# Nanobody design against a fungal thioesterase domain

The target is a thioesterase domain-containing protein from leotiomyceta.

Target sequence: MRESIRLISATGPPSNQKVSCVFELTVTPNFSNRMGNMHGGAVALVFDMATTMCQAPVARQNYWEFGGVSRTLTVTYLRPVRMGMTIEIRCEVLQIGARLATIRGEFWDKADGRLLSVCEHNKVSIQFTGKAAL

Starting nanobody, numbered sequentially along the chain: QVQLQESGGGLVQPGGSLRLSCAASGSTFIIDFMGWYRQVPGKERELVATITRDGITVFADSARGRFTISRGNAKNTVYLQMNNLKPEDTAVYYCWSFMFSGHSAATWGQGTQVTVSS

In silico complex, binder last:
Amino acid sequence: MRESIRLISATGPPSNQKVSCVFELTVTPNFSNRMGNMHGGAVALVFDMATTMCQAPVARQNYWEFGGVSRTLTVTYLRPVRMGMTIEIRCEVLQIGARLATIRGEFWDKADGRLLSVCEHNKVSIQFTGKAAL
Amino acid sequence: QVQLQESGGGLVQPGGSLRLSCAASGSTFIIDFMGWYRQVPGKERELVATITRDGITVFADSARGRFTISRGNAKNTVYLQMNNLKPEDTAVYYCWSFMFSGHSAATWGQGTQVTVSS
């Protein structure tokens, strides 16, 4: 199986540091449209996944224990993400409580340091049967 | 509502191998991402590996080269083949799933213990 995405670093609870992650992706044809650019839908999918994975380690008893669902995902496309680029996907949890989380994502061109896309992802925690979040 | 059941954990000697399995129920759709996190007591859960429905993988550096991830889309199953196991791989391994379509949802399994010691 061909590896496409690699976690480079992660920071998070219980420290006083912000919860953040950096992933690396080299854009392959599987992500690209026929013009050689990463499809806008693929950008959104990668942001959704990466920001969710960044937030995932906060889970503990009675706190995001069963994960969460997306309420909104907003993507702003600033520059094309071209096939063959290596990008950094920088994620940071901006705010998190027992019910709601807001995570920022950014695509950066690793070669020249230019910002390619940004996202804001709002998530709601879910509860499993037998427990209510009151 | 997706529910995840892990299996395949256990006690193994250093250098040994284990294969973890996870089956998802409660979805008639192919789950977009399935994979594994692990947790040592007193520490955060950390990524091991995930795989998309299309076979795209995400690995932590600690797992690269020793671990292989695969999935069966028809039954929403995911497998982690762990080779050349080391004492530092001792942890509870949690199956994790992520459903992109409809509304995105991330869920956890109950965990399976992996212990690597002589």

All structures and outcomes here are computed predictions, with no experimental check.

## Trial 1

Changing the binder's G to L at position 55 (CDR2) and S to N at position 104 (CDR3) ranks lower than the start. G55 only grazes target R2, while S104 hydrogen-bonds to target D48 and pairs backbones with target S70. The variant has no reliable pose, and neither change can be singled out.

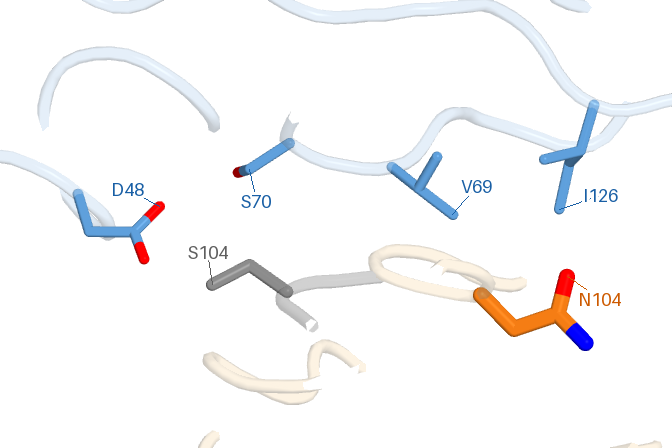
S to N at position 104, overlaid on the earlier pose near target D48, V69 and S70, with the old side chain gray, the new one orange and target residues blue. In every panel, a dashed line is a polar contact in that particular model; the text counts only contacts that most of the models share.

## Trial 2

With T to W at position 50 (CDR2), the modelled interface deteriorates. The small threonine rests against target M53, whereas the tryptophan variant cannot be placed with confidence. A bulky ring may not fit here.

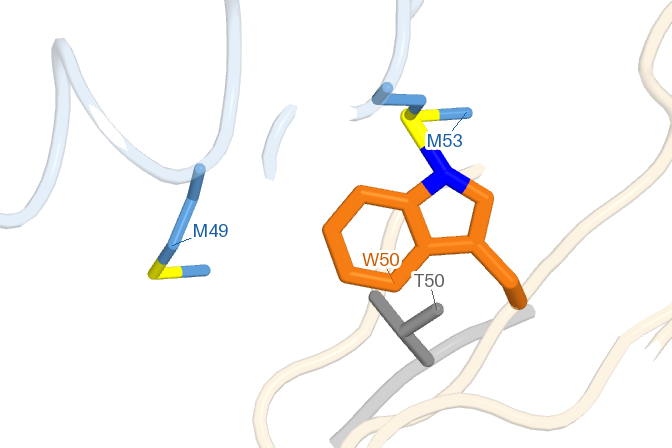
T to W at position 50, with target M49 and M53.

## Trial 3

T to E at position 50, together with F to V at position 59 (CDR2), underperforms badly in silico. Originally T50 touches target M53, and the backbone of F59 hydrogen-bonds to target I5 and L7. No dependable pose remains. Burying a charge beside methionine could be costly, though the valine may also contribute.

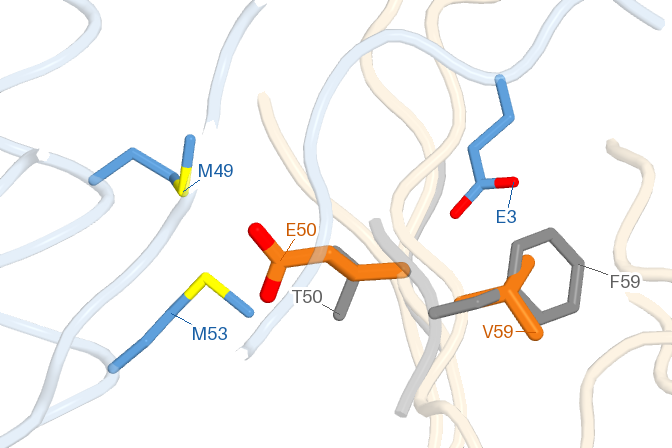
Both changes, at positions 50 and 59, overlaid on the earlier pose near target E3, M49 and M53.

## Trial 4

G to N at position 55 is predicted to diminish binding. Asparagine finds no lasting contact and the pose shifts: binder Y37 loses its hold on target M53 and A56, and binder W96 leaves target T52. Since both replacements of G55 appear in lower-ranked variants, the loop may need glycine's backbone freedom.

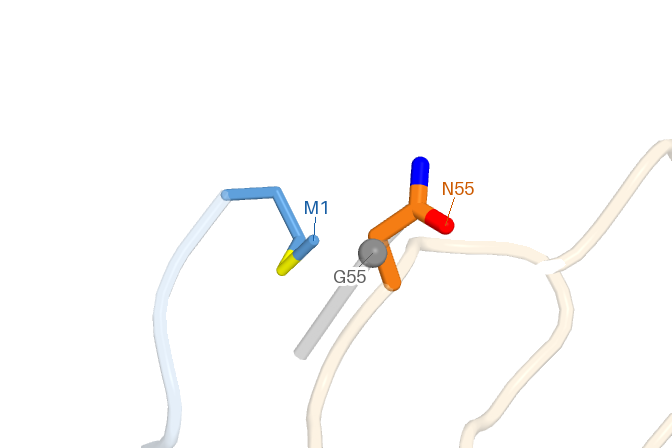
G to N at position 55, with target M1.

## Trial 5

A to H at position 106 (CDR3) ranks higher and becomes the best design so far. Alanine offers only a backbone hydrogen bond to target G68. Histidine keeps it, bonds its side chain to the G68 backbone and lies against target T52, G67 and G68. A flat, polar ring seems well suited to the backbone that glycines leave exposed, even though binder Y37 loses touch with target A56.

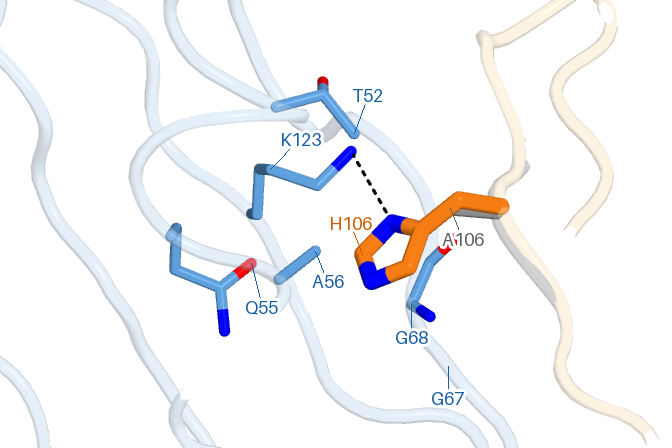
A to H at position 106, with target T52, G67, G68 and K123.

## Trial 6

H to V at position 103 (CDR3) leaves the ranking about level with the best design so far, which carries H106. Either side chain leans on target V69, so this contact apparently needs no ring. Binder S104 gains a hydrogen bond to target S70, but the change is not kept.

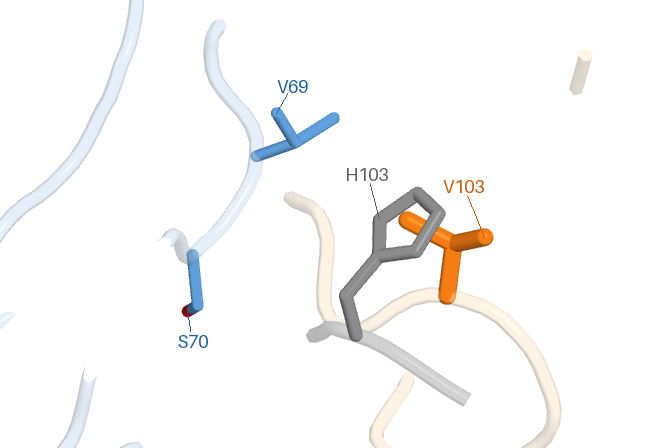
H to V at position 103, with target V69 and S70.

## Trial 7

G to R at position 102 (CDR3) makes little difference in silico and is set aside. Neither residue steadily engages the target. Elsewhere, binder F33 reaches target M53 and binder Y37 regains target A56, without evident benefit.

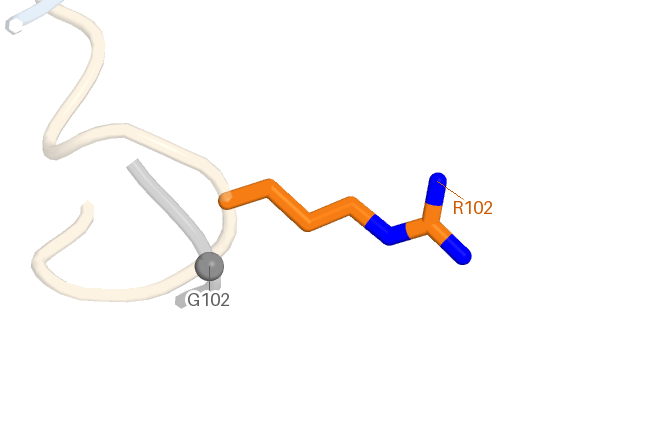
G to R at position 102, with no target residue near enough to draw.

## Trial 8

After S to Y at position 104, the modelled interface deteriorates sharply. Serine's hydrogen bonds to target D48 and S70 vanish, tyrosine makes no stable contact, and the nanobody adopts a different pose. This isolated change suggests that the site needs a small side chain so the two backbones can meet.

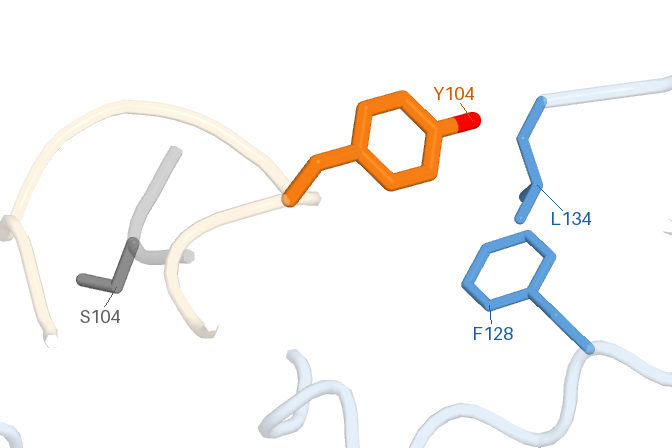
S to Y at position 104, with the old binder overlaid on the new pose near target F128 and L134.

## Trial 9

Pairing F to P at position 100 with T to S at position 107, both in CDR3, ranks about the same and is not adopted. Proline keeps phenylalanine's contact with target L45 but loses D48, while position 107 only brushes the target either way. Gains elsewhere, including backbone bonds from binder F59 to target E3 and binder H103 to target S70, may offset the loss.

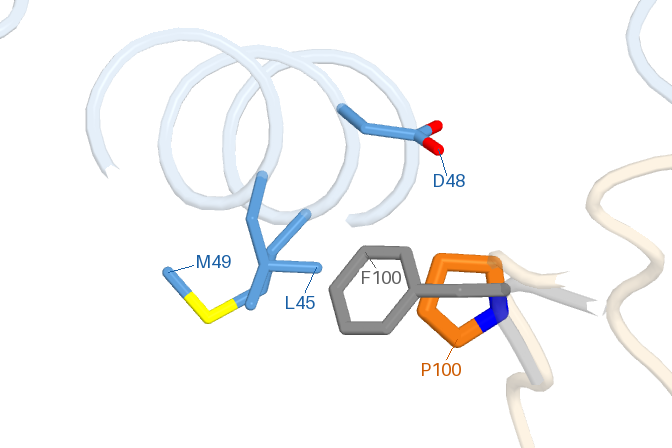
F to P at position 100, with target L45, D48 and M49.

## Trial 10

V to F at position 58 (CDR2) with H to N at position 106 underperforms in silico. Phenylalanine adds target F23 and M49 to valine's contacts with I5 and M53, but asparagine touches only target G67, giving up T52 and G68. The pose shifts, and binder S104 loses its hydrogen bonds. The weakened CDR3 contacts may outweigh the extra packing, though either change could cause the shift.

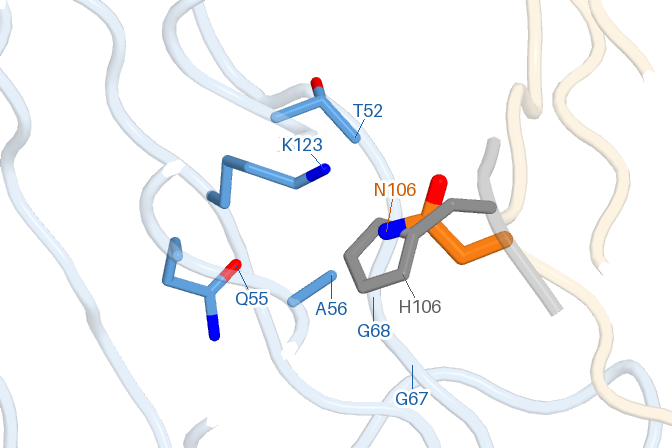
H to N at position 106, with target T52, G67, G68 and K123.

## Trial 11

Predicted binding is essentially unchanged by H to Y at position 103, so histidine stays. Tyrosine rests on target V69 just as histidine and valine do, which points to a tolerant position.

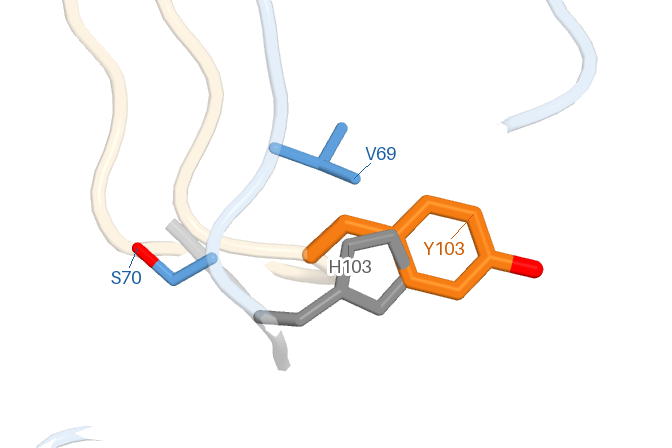
H to Y at position 103, with target V69 and S70.

## Trial 12

The combination of F to I at position 100 and H to R at position 106 ranks far lower. F100 lies against target L45 and D48, and H106 against target T52, G67 and G68, but the variant has no trustworthy pose. Position 100 tolerates even proline, making the loss of histidine the likelier, though unproven, cause.

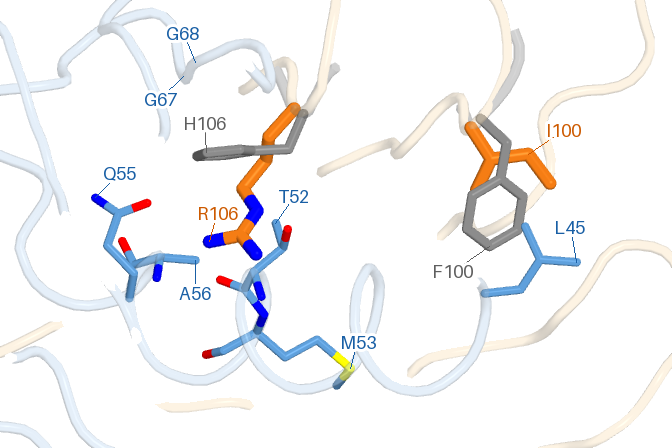
Both changes, at positions 100 and 106, overlaid on the earlier pose near target L45, T52, G67 and G68.

## Trial 13

T to W at position 50 plus S to H at position 104 is predicted to diminish binding greatly. T50 now only skims target M53, while S104 bonds to target D48 and S70. With both enlarged, the pose becomes uncertain. Each position has already fared poorly with a large ring, so crowding at either is plausible.

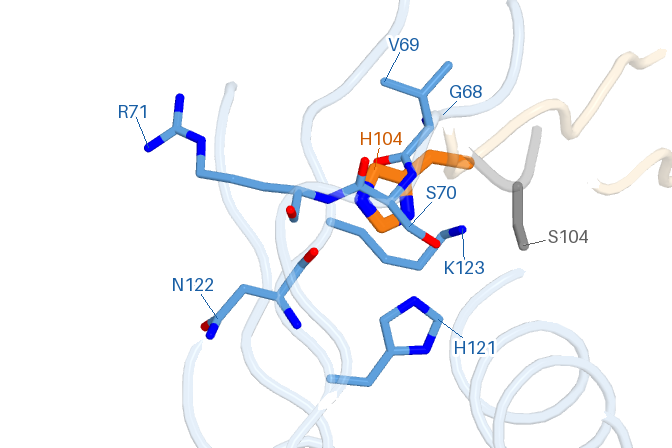
S to H at position 104, overlaid on the earlier pose near target G68, V69, S70 and K123.

## Trial 14

With F to W at position 100, the modelled interface holds roughly steady. Tryptophan preserves the packing against target L45 and D48 and hydrogen-bonds to D48, while the pose shifts. The added bond brings no clear advantage, and the change is dropped.

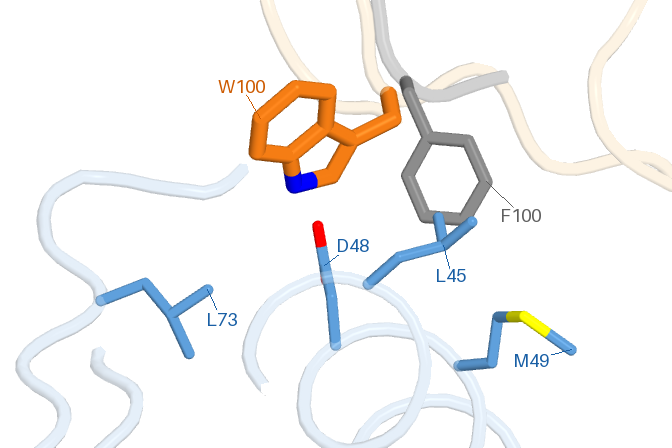
F to W at position 100, with target L45, D48 and M49.

## Trial 15

Changing F to Y at both position 59 and position 98 (CDR3) performs on a par with the best design so far, and neither change is kept. Where F59 only grazes target I5 and L7, Y59 touches E3 and pairs backbones with L7. Y98 loses target M49 but hydrogen-bonds to target D48 and S70. Binder S104 meanwhile loses its bond to D48, so the new hydroxyl may simply displace an existing partner.

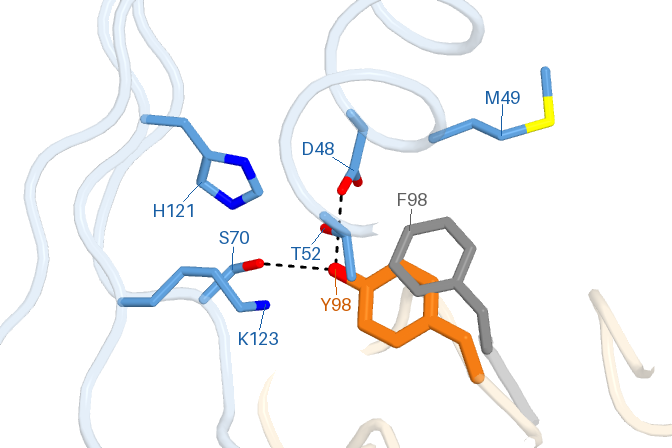
F to Y at position 98, with target D48, M49, T52 and S70.

## Trial 16

V to I at position 58 with F to R at position 100 is predicted to boost binding, and both join H106 in the best design so far. Isoleucine extends the hydrophobic contact from target I5 and M53 to M49. Arginine still lies along target L45 and adds a salt bridge to D48, matching a site that is part greasy and part acidic. Binder F59 and S104 also gain hydrogen bonds, to target E3 and S70 respectively. Neither change is tested alone, so the credit cannot be divided.

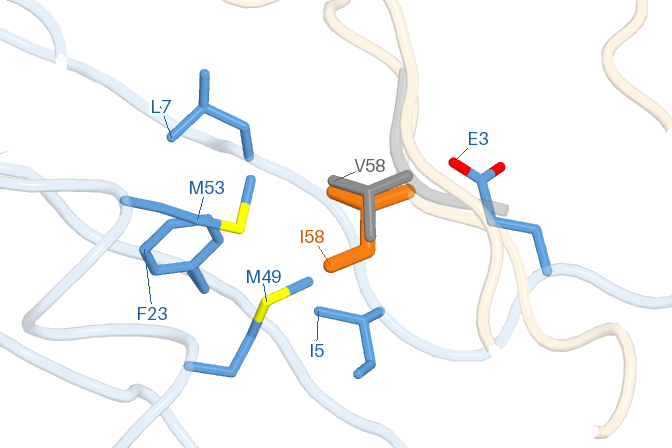
V to I at position 58, with target I5, F23, M49 and M53.

## Trial 17

On this new background, G to R at position 102 ranks about the same, and glycine is retained. The position still has no consistent target partner. Binder E44 picks up a hydrogen bond to the backbone of target G12, to little effect.

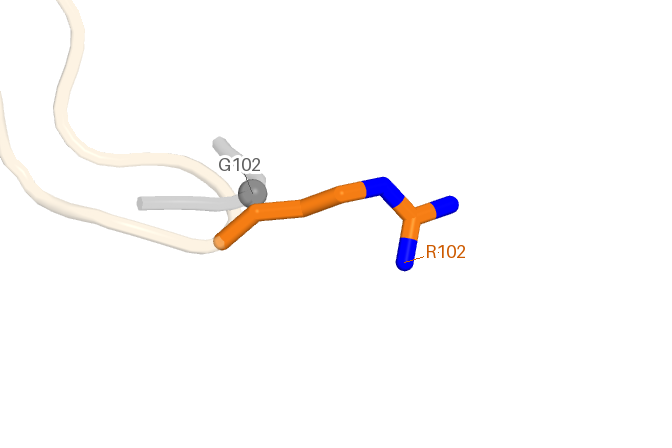
G to R at position 102, with no target residue within drawing range.

## Trial 18

The modelled interface improves with F to L at position 33 (CDR1) and I to L at position 58, and both are kept. L33 touches target M53 as well as M49. L58 keeps target I5 and M53 and trades M49 for R6 and F23. Binder Y37 recovers its contacts with target M53 and A56, and binder W96 with target T52, although binder L47 leaves M53. Together, the leucines may let the nanobody settle more snugly around the methionines.

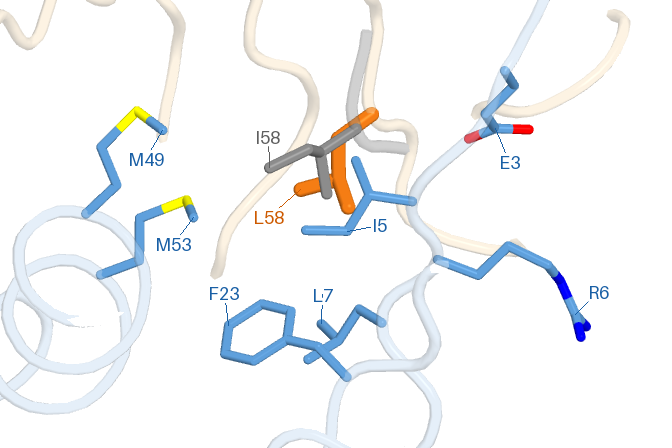
I to L at position 58, with target I5, R6, F23 and M53.

## What the predictions favor

The design from trial 18 is the overall best, ranking far higher than the start with a confidently predicted interface. It carries L33, L58, R100 and H106.

Final sequence: QVQLQESGGGLVQPGGSLRLSCAASGSTFIIDLMGWYRQVPGKERELVATITRDGITLFADSARGRFTISRGNAKNTVYLQMNNLKPEDTAVYYCWSFMRSGHSAHTWGQGTQVTVSS

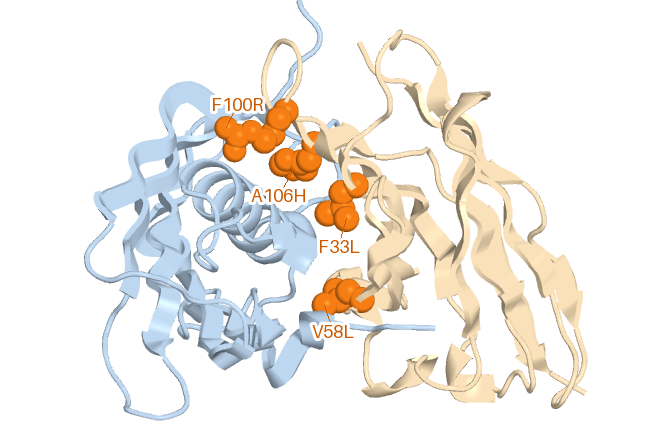
The final complex, with the target pale blue, the binder pale orange and side chains that differ from the start as orange spheres.

The predictions favor hydrophobic cover over target I5, F23, M49 and M53, supplied by medium-sized aliphatic side chains at binder positions 33 and 58. Binder Y37, W96, F98 and W108 add aromatic packing along the target helix from D48 to P57 and at nearby A59.

Polar partners are favored at target D48 and the G68 to S70 strand. Binder R100 pairs with D48, a small serine at 104 bonds to D48 and S70, and histidine at 106 lies over G67 and G68, also bonding to target K123 in the final model. That histidine is the only improvement isolated by a single change.

Binder positions 102 and 103 tolerate the replacements tried but gain nothing from them. The predictions argue against bulk at 50 or 104 and against replacing G55. Less directly, from paired changes, they also disfavor a negative charge at 50 and giving up H106.